The target is a nuclear transport factor 2 (NTF2) family protein from the Terrabacteria group, possibly one domain of a longer chain. The binder is a nanobody, a single antibody domain that reaches its target through three loops, CDR1 to CDR3. Both structures and outcomes here come from computation; no assay has tested any of them. Residues are numbered sequentially along each chain shown, not by an antibody scheme.

Target sequence: MNNNEELIYKLYTSFQNKDFKAIQSCYHEDATFTDHAFPNLKGKEPSAMWNMLFGNNDHVEITFDSVQADDYTGQARWIAKYPFSQTGRNVTNVIHASFEFKDGKIVKHEEDFDFNKWSRMAFGPIGFLIGWTPFFKKKIQKTADERLVKYIAKHSEYQN

Starting nanobody: EVQLVESGGGTVQPGGSLRLSCEVSGTTSIIAETGWDRQAPGKQRELVATIKRDGSINYADSVKGRFAISRDKDKNTVYLEMNNLKPEDTAVYYCDVEPKKREFFDLRDSWGQGTQVTVSS

Here is the predicted structure of the unmutated complex.
């Protein structure tokens, strides 16, 4: 297993252990992150997001596999299983991650998952009706961004 | 579901004072932190003050020495005393609540409708 594959393993084992210093250490200072909920994070924002999402949580189960990387790019598959707090419904979200590396750290982190399927799992029948609309996705993104901005304002370790 | 009702806003002249109140209801969850944010037109929402369950307090640098946050546990109410108000304090002020526990991917941000504070002559 090469150094970049070890870095991806470190990231996901740190998710499992909620080791937020280790998660932060995986990212380059110029890192970017993109997924359906957080489309444009940079700098310290990806680390802040993970601490925000995993912090004070007893129920999320994280597994991962298919870790592959070369000197420039990498990929993995990971699964998050959790109860969705707004509805109490159980979510199993399968996420495909891709990475770019610089100086032995993650400089670009992209994640993709079936947003429609996630919406249906999280919201049930209402999720079926709205999950394919750009309005719902934009609302999720706005809500996620507002919470992250507030989280960073309260946690000086993620401020510049 | 948590409900937040902000009140006490209004229009004052520079140097004036206001007292904001936030009544928190509808919660069965333990609240770890409460506080105040503000948003001026065309600006990002910014933190003003927080008070944790253990009583520790944090203020934004721009309001230190002028604002005081306090909490009445018996009435489940949080206050913001605002003194020596300046035109740059003009904003909608929002109460916020952070529960002790959140599930993974809980993106909700608990706030009410806000209360307008305007500082002008």
């Amino acid at each position: 297993m090469n150094n970049n594959e070890e870095l991806i393993y470190k990231l996901y084992t740190s998710f499992q252990n909620k080791d937020f210093k280790a998660i932060q250490s995986c990212y380059h200072e110029d890192a970017t992150f993109t997924d359906h909920a957080f489309p444009n994070l940079k700098g310290k924002e990806p680390s802040a997001m993970w601490n925000m999402l995993f912090g004070n949580n007893d129920h999320v189960e994280i597994t991962f596999d298919s870790v592959q990387a070369d000197d420039y790019t990498g990929q993995a598959r990971w699964i998050a299983k959790y109860p969705f707090s707004q509805t109490g419904r159980n979510v199993t979200n399968v996420i495909h991650a891709s990475f770019e590396f610089k100086d032995g750290k993650i400089v670009k982190h992209e994640e993709d998952f079936d947003f429609n399927k996630w919406s249906r799992m999280a919201f049930g029948p209402i999720g079926f009706l709205i999950g394919w609309t750009p309005f719902f996705k934009k609302k999720i993104q706005k809500t996620a961004d507002e919470r992250l901005v507030k989280y960073i304002a309260k946690h000086s370790e993620y401020q510049n | 579901e948590v409900q937040l009702v902000e009140s006490g806003g209004g229009t004052v002249q520079p140097g004036g004072s206001l007292r904001l109140s936030c009544e928190v209801s509808g919660t069965t969850s333990i609240i770890a932190e409460t506080g105040w944010d503000r948003q001026a037109p065309g600006k990002q929402r910014e933190l003003v003050a927080t008070i944790k369950r253990d009583g520790s307090i944090n203020y934004a640098d721009s309001v230190k020495g002028r604002f005081a946050i306090s909490r009445d546990k018996d009435k489940n109410t949080v206050y913001l005393e605002m003194n020596n108000l300046k035109p740059e304090d003009t904003a909608v002020y929002y109460c916020d609540v952070e529960p002790k526990k959140r599930e993974f991917f809980d993106l909700r941000d608990s706030w009410g409708q806000g209360t307008q504070v305007t500082v002008s002559s």

The target's site has three parts. A greasy patch includes A37, L53, F54, V60, A80, Y82 and W118. Beside it lie polar loop residues such as N56, N57, H59 and S85. A helix near the chain's end adds positive charge through R147, K150 and K154. In the starting model, CDR3 does most of the work: F104 and F105 cover the greasy patch, while acidic residues pair with the helix.

## Mutant 1: E103S with D109E

Both edits are in CDR3. In the parent, here the starting design, E103 hydrogen-bonds to the target's H59 and lies against H59, P83 and S85, while D109 forms a salt bridge with K150. The pair of edits is predicted to weaken binding, so the parent stays. S103 now hydrogen-bonds around S85 and P83 but loses H59, perhaps because serine is shorter and uncharged. E109 keeps the K150 salt bridge and also touches R147. The model cannot say which edit costs more.

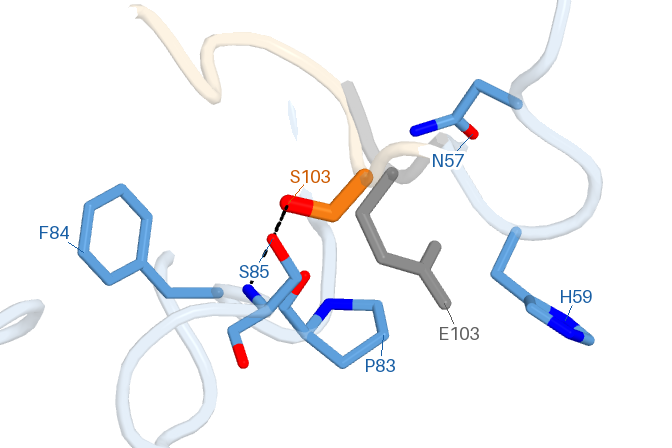
Old side chain gray, new one orange and target residues blue: E103S near the target's N57, H59, P83, F84 and S85. In every panel, a dashed line is a polar contact in that particular model; the discussion ignores those that don't recur across predictions.

## Mutant 2: D96P with F105L

D96, in CDR3, forms a salt bridge with the target's K150. F105 sits in the greasy patch against A37, L53, Y82 and W118. With both replaced, the modelled interface deteriorates badly, and the parent is kept. The model finds no reliable placement for this mutant, so there are no new contacts to read. Proline has no charge to offer K150, and leucine is smaller than phenylalanine and not aromatic; either change could contribute.

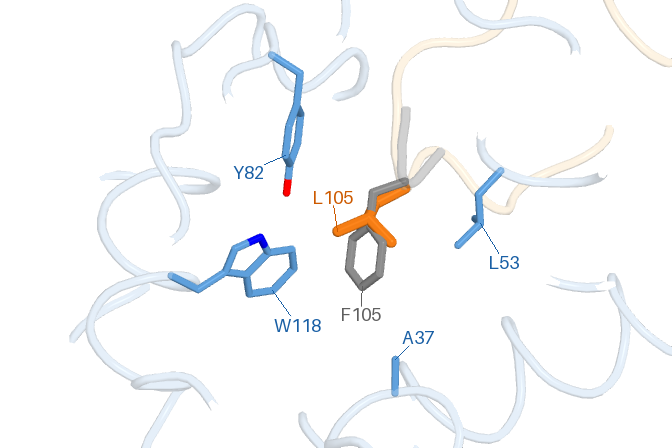
F105L, with the target's A37, L53, Y82 and W118.

## Mutant 3: R102E

R102 is a CDR3 residue whose backbone hydrogen-bonds to the target's N56 and N57. Its side chain lies against R147, although both are positively charged. What happens if that charge is reversed? Binding is predicted to weaken severely, and the parent remains. This is surprising on charge alone, since glutamate should suit R147 better. With no dependable pose, the contacts cannot explain the result.

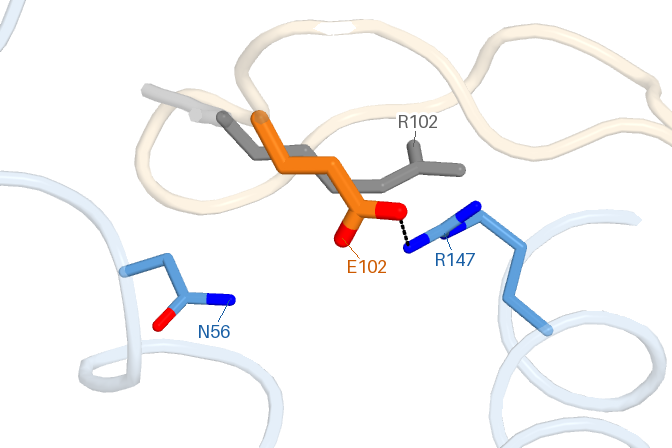
R102E, shown with N56 and R147 of the target.

## Mutant 4: R102K with D109S

The same arginine now becomes lysine, which keeps the positive charge, while D109 gives up its salt bridge with the target's K150 for a serine. The modelled interface deteriorates, though less drastically than in the previous mutant, and the parent stands. K102 remains near R147 but loses the backbone bonds to N56 and N57. S109 hydrogen-bonds to R147 instead; being uncharged, it cannot replace the salt bridge with K150, a likely part of the loss.

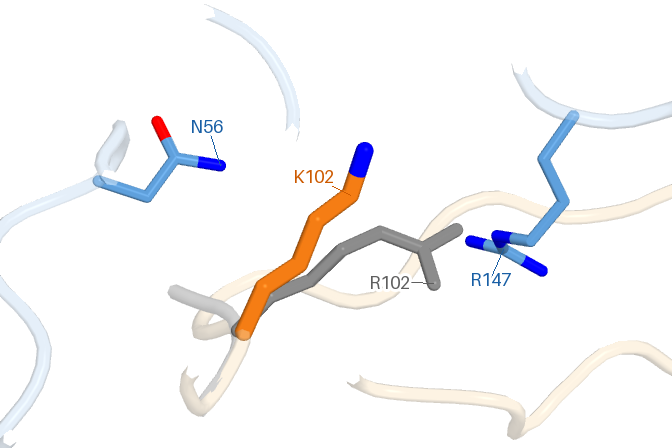
R102K, with the target's N56 and R147.

## Mutant 5: F104I with F105H

These neighbouring CDR3 residues both serve the greasy patch. F104 touches the target's L53, F54, V60, A80 and Y82; F105 touches A37, L53, Y82 and W118. Changing them together is predicted to weaken binding greatly, so neither edit is carried forward. No trustworthy pose emerges. A plausible reason is that isoleucine gives up an aromatic ring and histidine is more polar than the phenylalanine it replaces, in surroundings that are largely greasy.

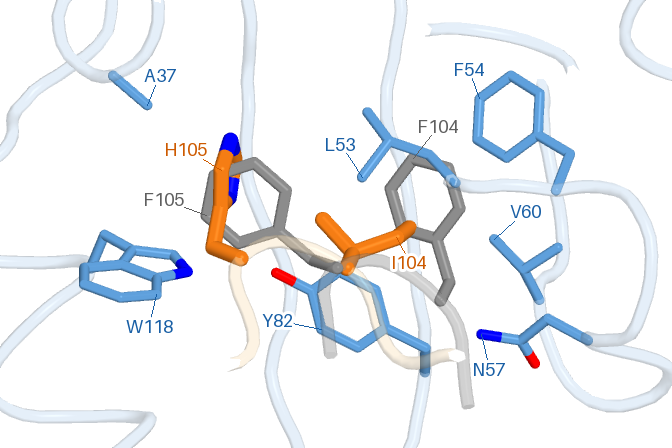
F104I and F105H among the target's A37, L53, F54, N57, V60, Y82 and W118.

## Mutant 6: E103M with D106G

E103 returns, this time as methionine, losing the group that bonds to the target's H59. D106, also in CDR3, hydrogen-bonds to S85, rests against it, and makes a backbone hydrogen bond to R147; glycine removes its side chain. The modelled interface deteriorates sharply, and the parent is retained. The mutant's placement is too uncertain to describe. Both edits remove polar, charged side chains from a polar part of the site, which may be why the pair fares poorly.

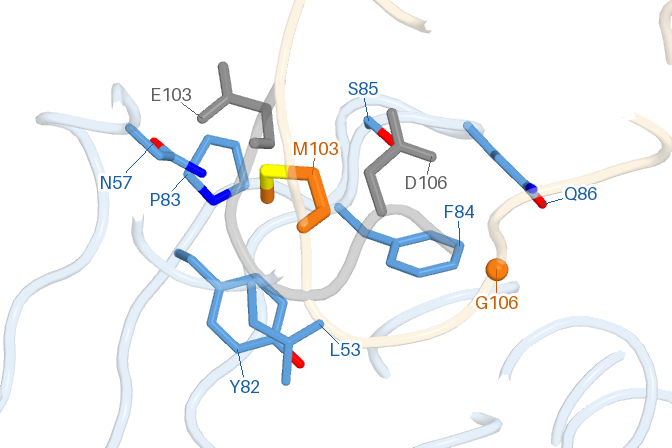
E103M and D106G, with the target's L53, N57, Y82, P83, F84, S85 and Q86.

## Mutant 7: N58V with F105W

N58, in CDR2, has no steady contact with the target. F105 is the phenylalanine against A37, L53, Y82 and W118. This time the modelled interface improves, and the mutant becomes the new parent. W105 keeps all of its predecessor's neighbours and adds I140, as might be expected of a larger aromatic side chain. V58 now touches K154. Elsewhere, K52 hydrogen-bonds to the backbone of K154, and D109 gains a salt bridge with R147. The edits came together, so their shares are unknown.

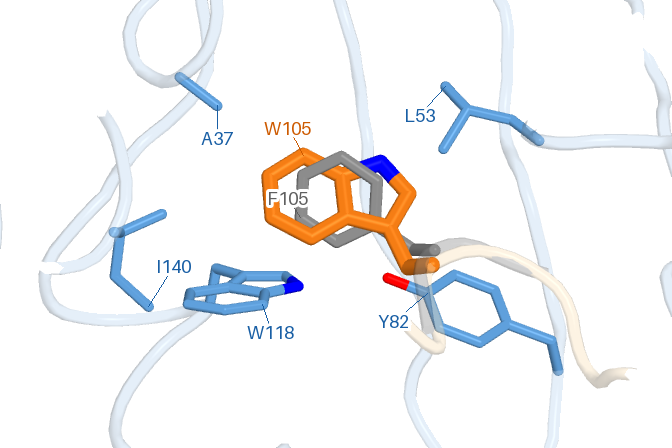
F105W, with A37, L53, Y82, W118 and I140 of the target.

## Mutant 8: I30K with R108F

I30, in CDR1, touches nothing steadily. R108, in CDR3, hydrogen-bonds to the target's S85 and lies on Q86. Together the edits are predicted to strengthen binding, and this mutant replaces the parent. F108 gives up the bond to S85, stays on Q86 and reaches T143, perhaps helped by its broad aromatic ring. K30 still makes no steady contact, so the model shows no direct role for it. W105 also gains a backbone-to-backbone hydrogen bond with L53, and Q44 one with D145.

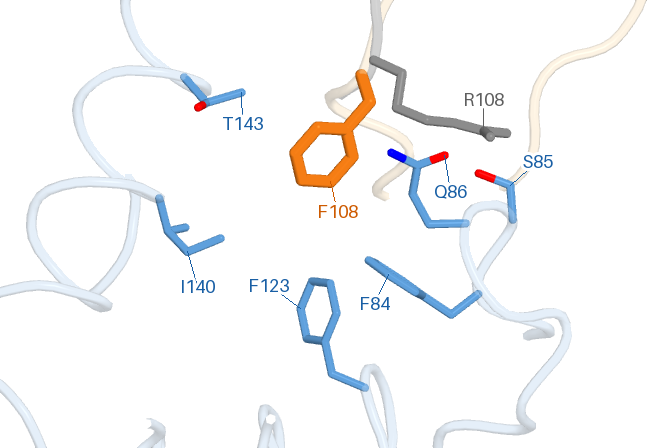
R108F, with the target's F84, S85, Q86, F123, I140 and T143.

## Mutant 9: E98M with F104P

E98, in CDR3, forms a salt bridge with the target's R147, while F104 lies against L53, F54, V60 and Y82. Replacing both brings a steep predicted loss of binding, and the parent holds. M98 has no charge for R147 and only brushes K154. P104 still meets F54, V60 and Y82 but loses L53, consistent with its smaller, non-aromatic side chain. Either edit could be harmful; this mutant does not separate them.

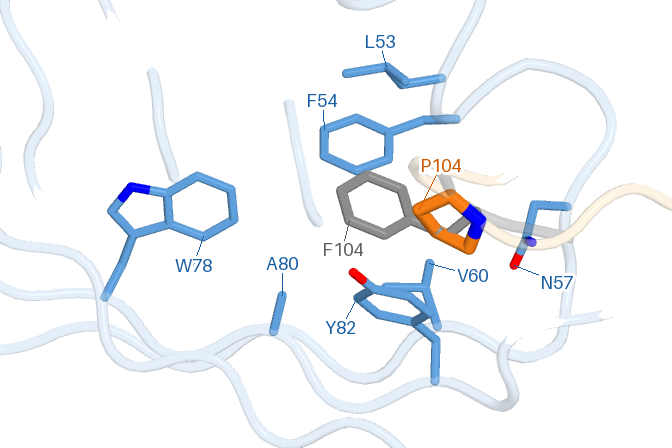
F104P, with L53, F54, N57, V60, W78, A80 and Y82 of the target.

## Mutant 10: E103S

This edit appeared earlier with a partner; here it stands alone. E103 still hydrogen-bonds to the target's H59 and touches H59, P83 and S85. The modelled interface deteriorates heavily, and the parent is unchanged. S103 bonds to S85 and touches F84, but H59 is out of its contacts again, in line with serine's shorter, uncharged side chain. W105 also loses its backbone bond with L53, and Q44 lets go of D145 and E146.

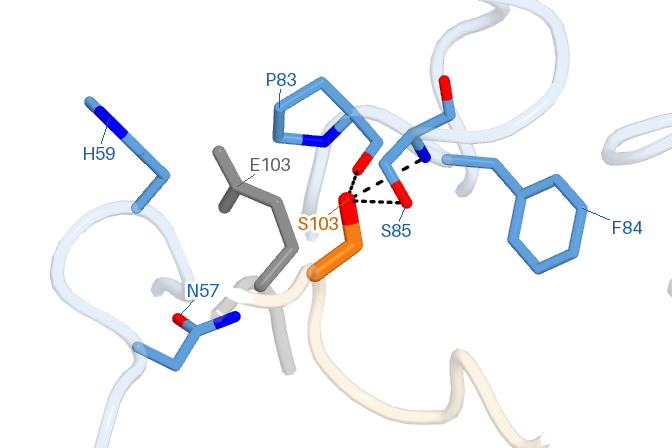
E103S on the newer parent, with the target's N57, H59, P83, F84 and S85.

## Mutant 11: F104L with L107F

F104 holds its place against the target's L53, F54, V60 and Y82. L107, further along CDR3, touches A144 and R147. Swapping in leucine at one position and phenylalanine at the other is predicted to weaken binding strongly, so the parent stays. Yet L104 keeps the same neighbours, and F107 gains F38, L53 and T143. The contacts at the edited positions therefore do not explain the drop. Away from them, W105 loses A37 and Q44 loses D145 and E146.

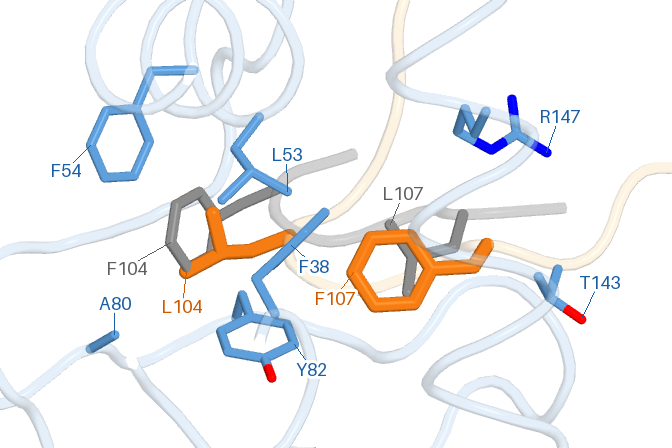
F104L and L107F, with F38, L53, F54, A80, Y82, T143 and R147 of the target.

## Mutant 12: R102L with F104Y

R102 has its backbone bonded to that of the target's N56 and its side chain against R147. F104 remains in the greasy patch. Leucine removes the charge at 102, while tyrosine keeps the ring at 104 but adds a hydroxyl. The modelled interface collapses, and the parent is kept. No reliable pose is available; a polar group placed among greasy residues is one possible cause, but the loss could equally come from position 102.

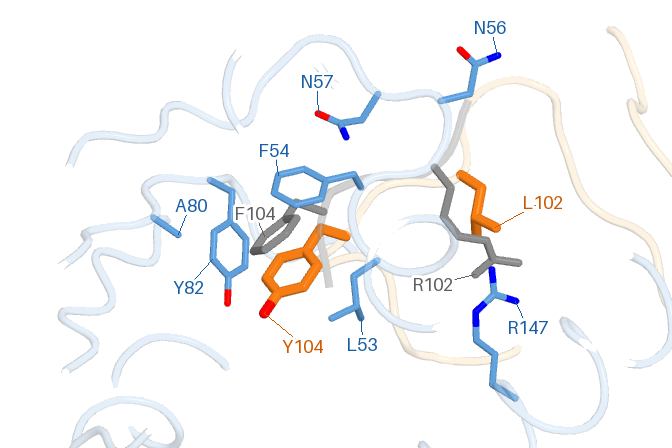
F104Y and R102L, laid onto the earlier design's pose, with the target's L53, F54, N56, N57, A80, Y82 and R147.

## Mutant 13: F104L with L107R

F104L returns with a different partner. L107, which rests on the target's A144 and R147, becomes arginine. Binding is predicted to fall off severely, and the parent survives. The model offers no dependable placement. Arginine would bring a positive charge close to the positive R147, a likely source of repulsion, though F104L may also contribute.

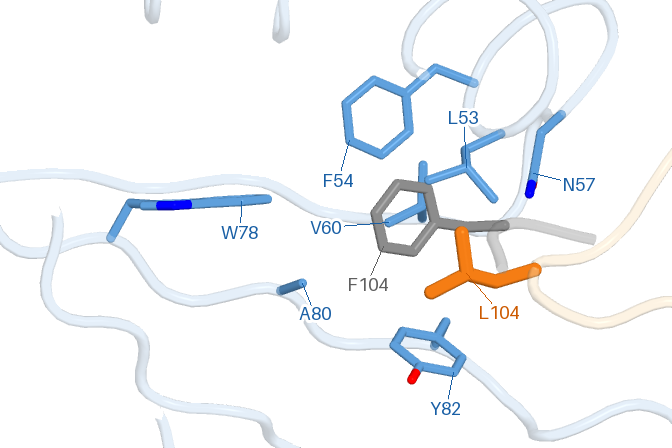
F104L, with the target's L53, F54, N57, V60, W78, A80 and Y82.

## Mutant 14: K100Y with R102G

K100 makes a backbone hydrogen bond to the target's N56, near where R102 bonds to N56 and touches R147. Tyrosine and glycine now take their places. The outcome is a large predicted weakening, and the parent goes on. Again the pose is unreliable. Glycine has no side chain to lay against R147, which may matter, but K100Y cannot be judged separately.

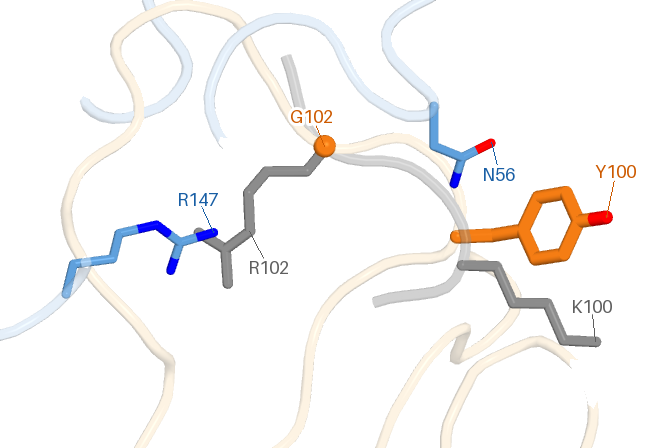
R102G and K100Y, beside N56 and R147 of the target.

## Mutant 15: E98Q with D106Q

Both edits swap an acid for its uncharged relative or a close cousin. E98 has its salt bridge with the target's R147; D106 hydrogen-bonds to S85 and lies against it. The modelled interface deteriorates markedly, leaving the parent in place. Q98 makes no steady contact, as fits a side chain without the charge to pair with R147. Q106 loses S85, though its backbone hydrogen-bonds to R147.

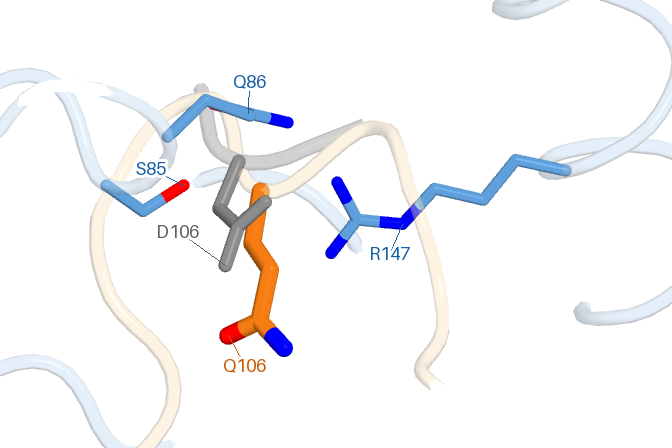
D106Q, with the target's S85, Q86 and R147.

## Mutant 16: R53Y with W105L

R53, in CDR2, only grazes the target's N56. W105 covers A37, L53, Y82 and W118 and shares a backbone bond with L53. Binding is predicted to weaken greatly once both are changed, and the parent persists. L105 keeps L53 and Y82 but loses A37, W118 and the backbone bond, probably because leucine is much smaller. Y53 finds no steady contact.

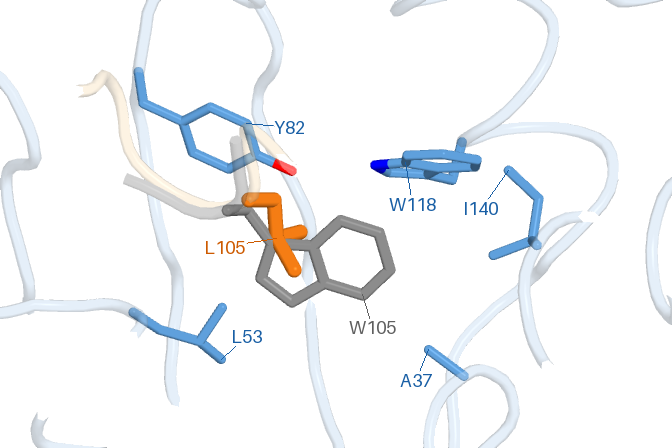
W105L, with A37, L53, Y82, W118 and I140 of the target.

## Mutant 17: L107I

L107 touches the target's A144 and R147. Isoleucine is equally greasy and similar in size, but branches differently. This single edit improves the modelled interface, and it is carried forward as the parent. I107 keeps A144 and R147 and adds T143, so a slightly better fit is a reasonable guess. R102 also gains backbone hydrogen bonds to N56 and N57, while K101 trades its salt bridge with D58 for contact with N57.

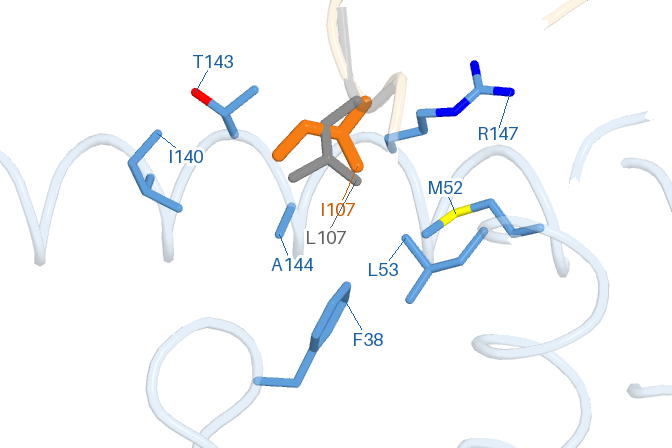
L107I, with the target's F38, M52, L53, I140, T143, A144 and R147.

## Mutant 18: R102Q

R102 now has backbone bonds to the target's N56 and N57, with its side chain against R147. Glutamine is polar but uncharged and shorter. Alone, the edit is predicted to weaken binding severely, so the parent is not replaced. Q102 merely grazes N56, N57 and R147, and the backbone bonds are gone. The smaller side chain may hold this stretch less firmly. New salt bridges from E98 to K154 and K101 to D58 do not make up for it.

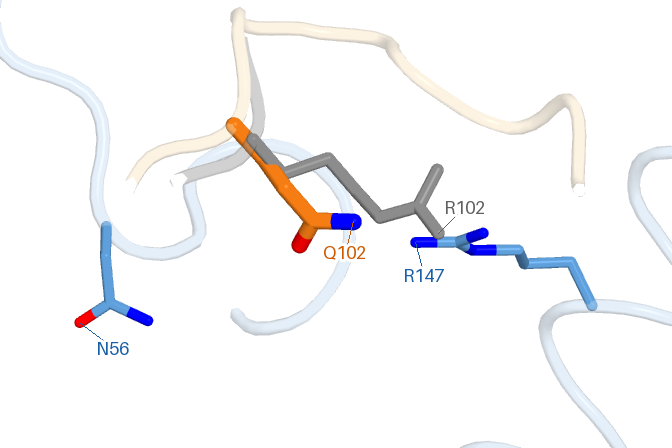
R102Q, with N56 and R147 of the target.

## The final design

The best design overall is the L107I mutant, which also carries I30K, N58V, F105W and R108F. Its modelled interface is far better than that of the starting design.

Final nanobody: EVQLVESGGGTVQPGGSLRLSCEVSGTTSKIAETGWDRQAPGKQRELVATIKRDGSIVYADSVKGRFAISRDKDKNTVYLEMNNLKPEDTAVYYCDVEPKKREFWDIFDSWGQGTQVTVSS

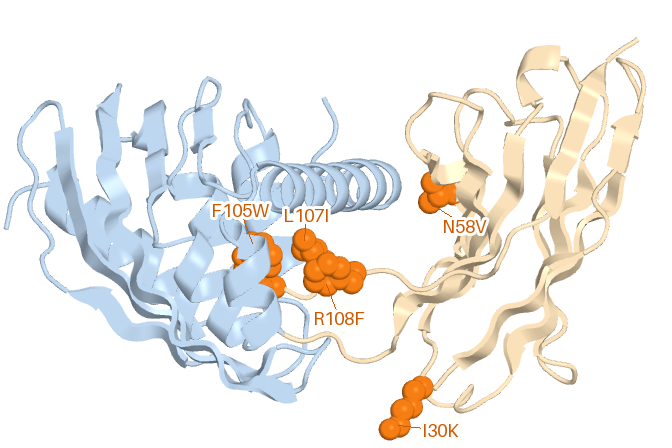
The whole final complex, with the target pale blue, the binder pale orange, and side chains that differ from the start shown as orange spheres.

## What this target wants from a binder

The predictions favor large aromatic side chains over the greasy patch: phenylalanine at 104 and tryptophan at 105. Every replacement tried at F104 fares far worse, though always alongside another edit. At 105, tryptophan appears in an improved pair, while leucine and histidine appear only in failing ones.

Next to the patch, E103 is worth keeping for its contact with H59: serine alone is strongly unfavorable. R102 also looks hard to replace. Glutamate and glutamine each fail alone, even though the arginine sits near the like-charged R147, so charge matching is a poor guide there.

Against the positive helix, the predictions favor acids at 96, 98 and 109, facing K150 and R147, and D106 beside S85. Uncharged replacements at these positions all lose ground, but only in pairs, so the evidence is suggestive. At 107, a compact greasy residue suits A144 and R147, with isoleucine preferred to leucine; arginine there is best avoided. Phenylalanine at 108 and valine at 58 belong to improved pairs, so their own contributions remain open.